Student: What surface does this nanobody cover on its target, a DUF211 domain-containing protein from unclassified Candidatus Bathyarchaeota?

Target: MTEEYEEGEAVITRVVIDVMKPRELPLIDLASALCLVDGVDEVHIIVSEVDVKTETMKITVAGNSIDCDELYKTLEDYGCALRSTDEVVAVRK

Starting binder: QVQLVETGGGLVQPGGSLRLSCTASGFTFSSYSMTWYRQAPGKQRELVAVISSNGNYTNYTDSVRGRFTISRDNTKNMVYLQMNSLKPEDTAVYYCNVPSYNSWGQGTQVTVSS

Tutor: Two helical stretches and neighbouring loops, where acidic residues surround the target's P26, A33, L36 and Y78. Numbering is sequential along each chain, not by antibody convention. Structures and outcomes here are all computed, not measured. Each trial modifies the incumbent, the best design so far.

Student: Is predicted binding enhanced by P99V in CDR3?

Tutor: Yes, enhanced. Proline packs against the target's A33; branched valine also reaches Y78, perhaps filling this hydrophobic patch better, although CDR2 loses two hydrogen bonds. V99 is carried forward.

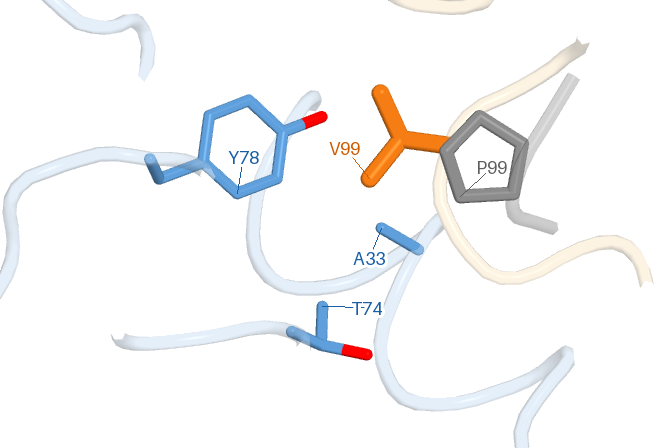
P99V near target A33, T74 and Y78, with the old binder overlaid on the new pose (old side chain gray, new orange, target residues blue). Only one of the repeated predictions is pictured each time, with dashes for its possible hydrogen bonds; the text follows the consensus of the predictions, so the two can differ.

Student: If the incumbent acquires N54S in CDR2, which way would predicted binding move?

Tutor: Sharply downward, most likely. Asparagine only grazes the target's P26, yet serine leaves no reliable pose. So faint a contact doesn't explain that.

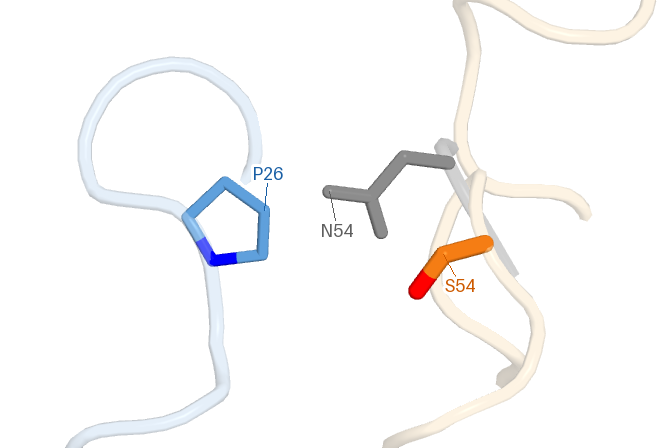
N54S beside target P26.

Student: Does S33T in CDR1 cost us any predicted binding?

Tutor: Yes, a great deal. Serine hydrogen-bonds to the target's D29 and Y78 and packs against Y78. Threonine engages only D29, so losing Y78 may be costly in this pose.

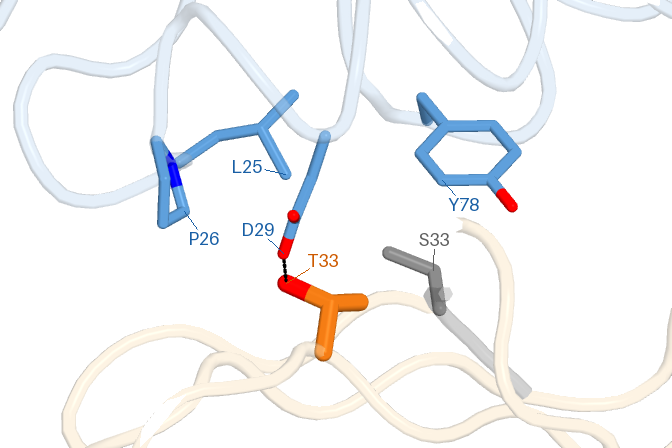
S33T with target L25, P26, D29 and Y78.

Student: Suppose S52I in CDR2 and Y101K in CDR3 were present. Would we expect a poorer binder?

Tutor: No, a better one, and both are kept. Serine packs against the target's P26, isoleucine against E24; position 101 has no lasting contact either way. The pose shifts: binder Q44 gains a hydrogen bond to target D38, while binder S33 leaves Y78. This trial cannot divide the credit.

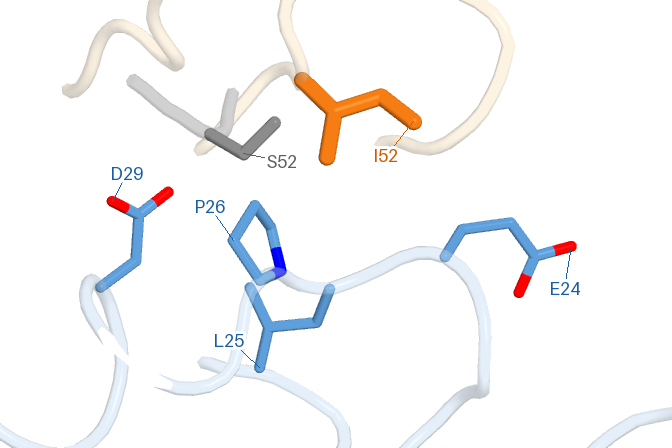
S52I with target E24, L25, P26 and D29.

Student: State whether S33T is predicted to be favourable or unfavourable on this incumbent.

Tutor: Favourable, and it is kept. Serine now only hydrogen-bonds to the target's D29; threonine retains that bond and adds packing. With no Y78 contact left to lose, the extra methyl apparently helps. A substitution's value can depend on the pose.

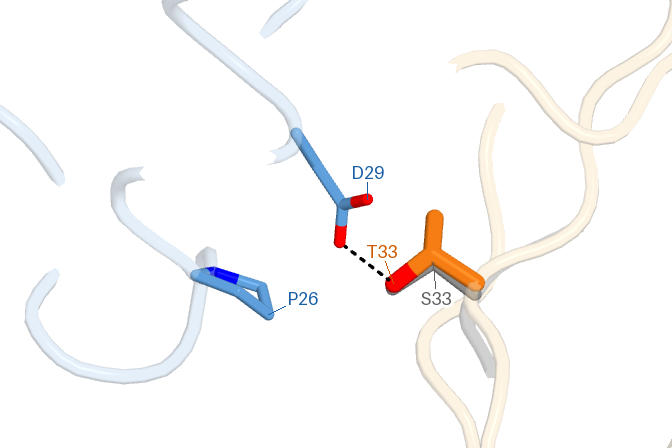
S33T with target P26 and D29.

Student: Assess whether S30R with T33S, both in CDR1, is likely to gain or lose affinity.

Tutor: It is predicted to lose affinity. Position 30 has no stable contact before or after. Serine at 33 gives up packing on the target's D29, and binder Y37 loses its hydrogen bond to target Y78. The missing methyl may matter, but arginine could share the blame.

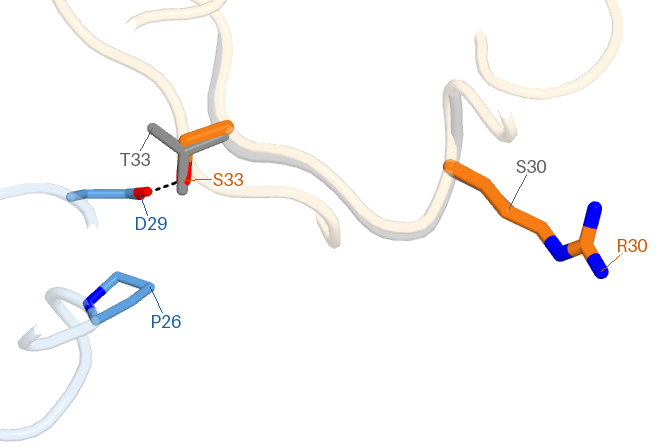
T33S and S30R with target P26 and D29.

Student: Is modelled binding enhanced by S31D in CDR1?

Tutor: No, essentially unaltered. Neither residue holds a target contact, which may be why the charge is tolerated. The incumbent stands.

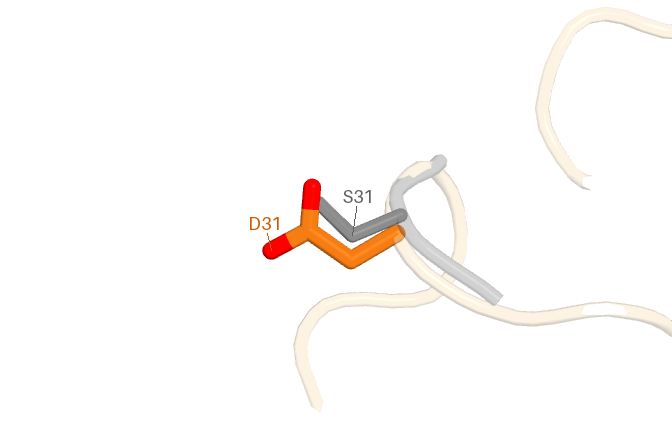
S31D, with no target residue near enough to draw.

Student: If the incumbent acquires K101Y, where would predicted binding go?

Tutor: Steeply downward, most likely. Neither residue steadily touches the target. Some packing appears elsewhere, but binder T35 and Y37 lose target Y78, and binder E46 loses its salt bridge to target K73. Lysine therefore matters, perhaps through loop shape or by complementing an acidic target.

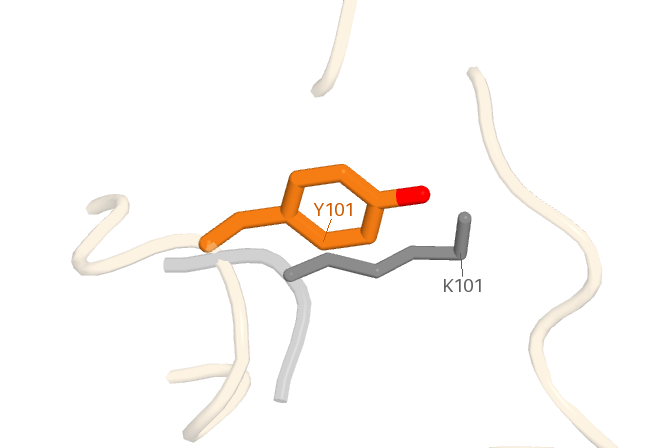
K101Y, with no target residue close enough to show.

Student: Do V50I and N59K, both in CDR2, cost us anything?

Tutor: Yes, much predicted binding is lost. Isoleucine packs against the target's Y78 as valine does. Asparagine's amide hydrogen-bonds to the backbone of target E76 and D77 and packs against Y78, whereas lysine just rests on G79. Losing those bonds is a plausible cause, though neither substitution is isolated.

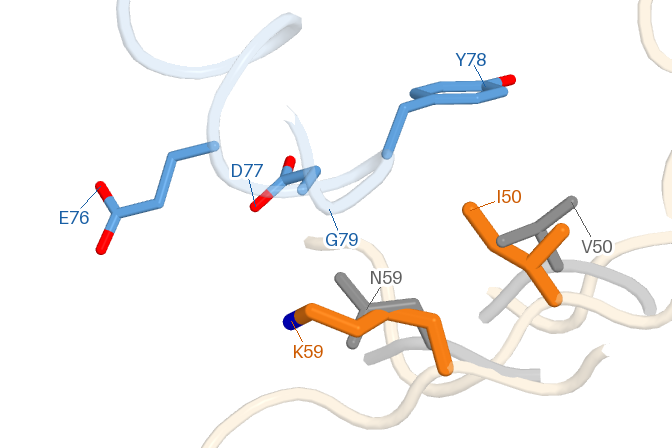
N59K and V50I with target E76, D77, Y78 and G79.

Student: Suppose T35R were present in CDR1. Would the modelled binder be poorer?

Tutor: Yes, far poorer. Threonine packs against the target's Y78; arginine yields no trustworthy pose. Its long, charged side chain probably cannot fit there.

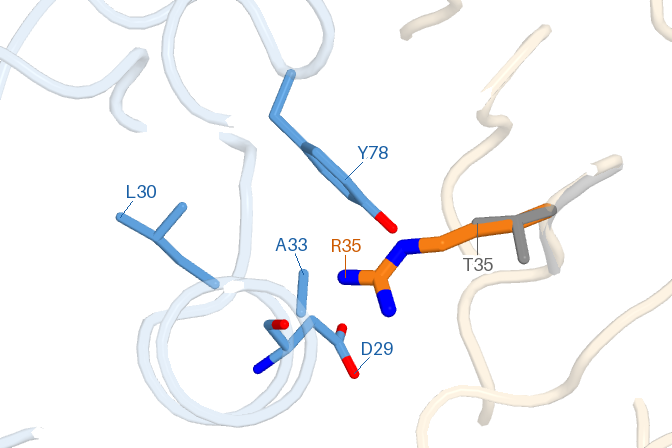
T35R overlaid on the earlier design's pose, with target D29, L30, A33 and Y78.

Student: State whether N59R looks favourable or unfavourable for binding.

Tutor: Strongly unfavourable, by prediction. Arginine preserves asparagine's target contacts and adds G79, but binder T35, E46 and W104 lose target Y78, K73 and L36, respectively. A long side chain here may unsettle the wider interface even with the backbone bonds intact.

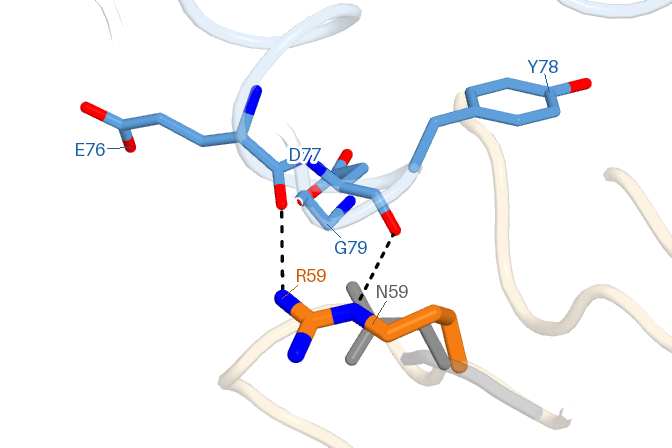
N59R with target E76, D77, Y78 and G79.

Student: Assess whether T35M is likely to gain or lose affinity.

Tutor: A large loss is expected. Threonine's packing on the target's Y78 gives way to no dependable pose. Methionine is uncharged, so size seems the problem it shares with arginine.

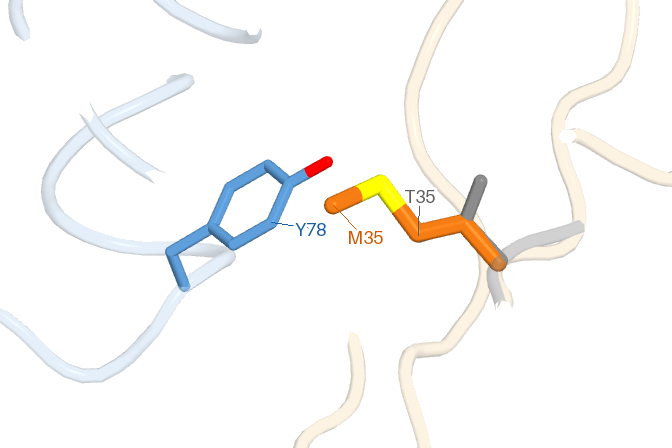
T35M overlaid on the earlier design's pose, beside target Y78.

Student: Is predicted binding enhanced by V50Y with I52Y?

Tutor: No, greatly diminished. Valine and isoleucine pack against the target's Y78 and E24; with two tyrosines, no convincing pose emerges. Either ring, or both, may crowd the interface.

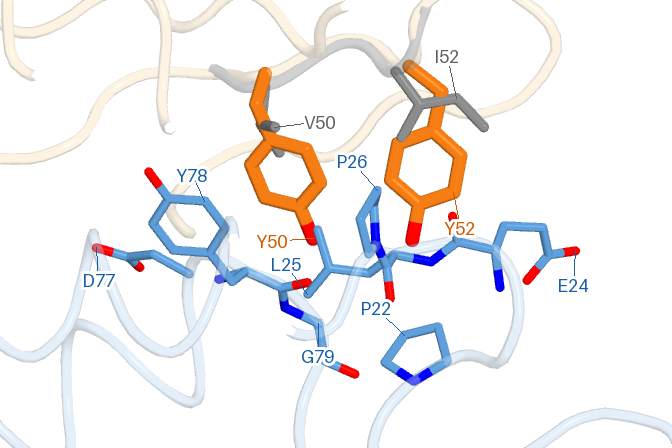
I52Y and V50Y overlaid on the earlier design's pose, with target P22, E24, L25, P26, D77, Y78 and G79.

Student: If the incumbent acquires V99P, which way would modelled binding move?

Tutor: Far downward, most likely. Valine now packs against the target's D29, S32, A33 and L36. Proline merely brushes that helix and Y78, and contacts elsewhere with Y78 and K73 disappear. Its rigid ring may hold CDR3 less snugly.

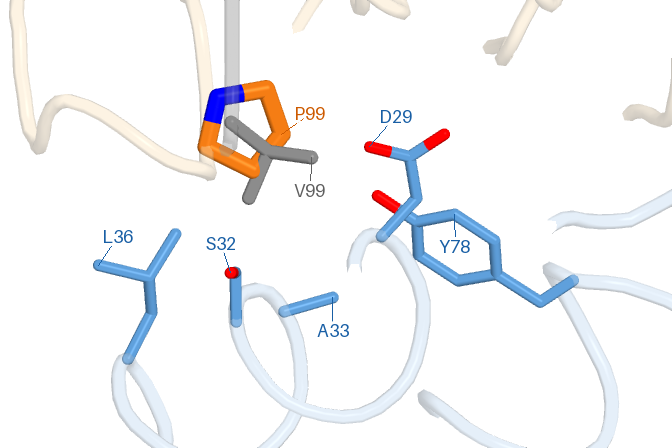
V99P with target D29, S32, A33, L36 and Y78.

Student: Does T35A cost us any predicted binding?

Tutor: No, it gains binding and is kept. Alanine only skims the target's Y78, where threonine packs, and binder V99 loses packing on target S32, A33 and L36. The contacts don't explain the gain, though relief of crowding would fit the arginine and methionine results.

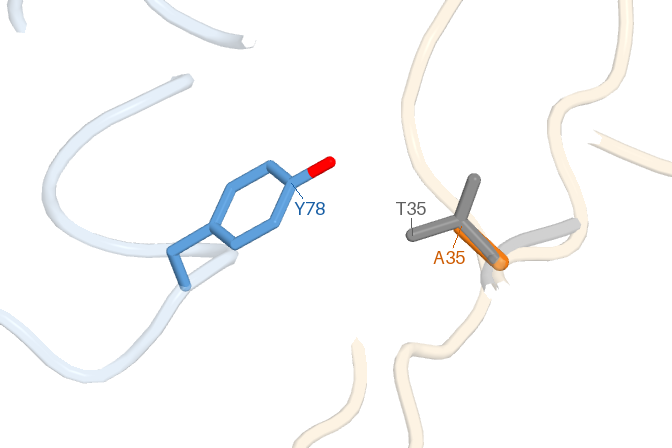
T35A beside target Y78.

Student: Suppose S100Y were present in CDR3. Would we expect a poorer binder?

Tutor: Yes, a much poorer one. Serine lightly touches the target's I28, D29 and S32; tyrosine packs against I28, and binder E46 is no longer close to the like-charged target D77. Both sound helpful, so the contacts leave this loss unexplained.

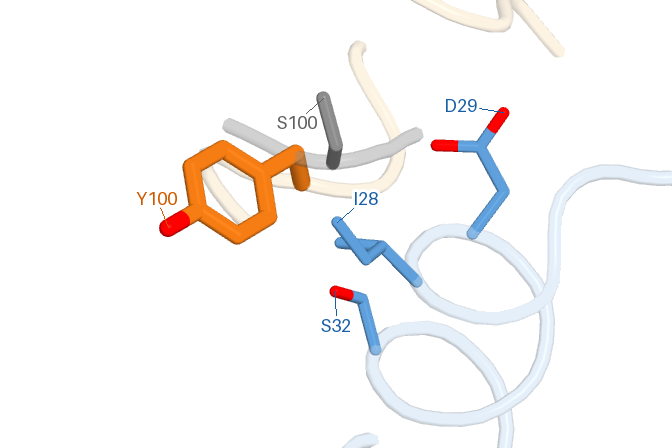
S100Y with target I28, D29 and S32.

Student: Which design comes out best overall?

Tutor: The one carrying S33T, T35A, S52I, P99V and Y101K. It is predicted to bind far better than the start, with a confidently modelled interface.

Final binder: QVQLVETGGGLVQPGGSLRLSCTASGFTFSSYTMAWYRQAPGKQRELVAVIISNGNYTNYTDSVRGRFTISRDNTKNMVYLQMNSLKPEDTAVYYCNVVSKNSWGQGTQVTVSS

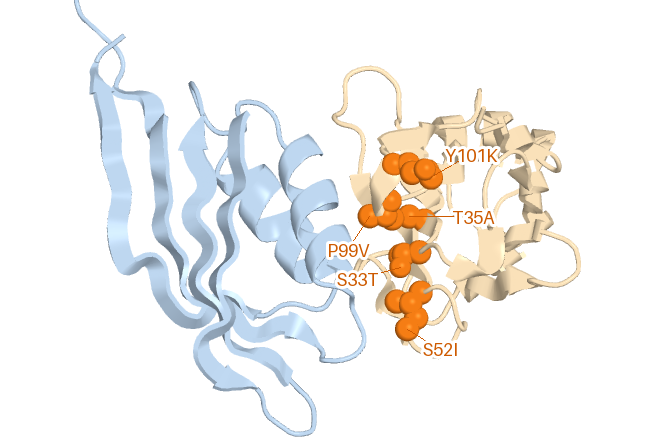
The final complex, target pale blue and binder pale orange, with side chains that differ from the start as orange spheres.

Student: What does this target want from a binder?

Tutor: The predictions favor a close fit around the target's Y78: hydrophobic L47 and V50 against it, a hydrogen bond from Y37, small alanine at 35, and compact N59 bonding to the adjacent backbone. In this pose, the target's D29 suits the binder's branched T33 and V99.

Binder I52 and Y57 cover the target's E24 region, and W104 covers L36. Polar framework residues meet target charges: Q44 with D38, D67 and E70, E46 with K73, and T61 with K73 and D77, though these pairings go untested. Binder N54 and K101 are favored despite little direct contact.

The predictions argue against long side chains at binder positions 35 and 59, proline at 99, tyrosine at 100 or 101, and paired tyrosines at 50 and 52.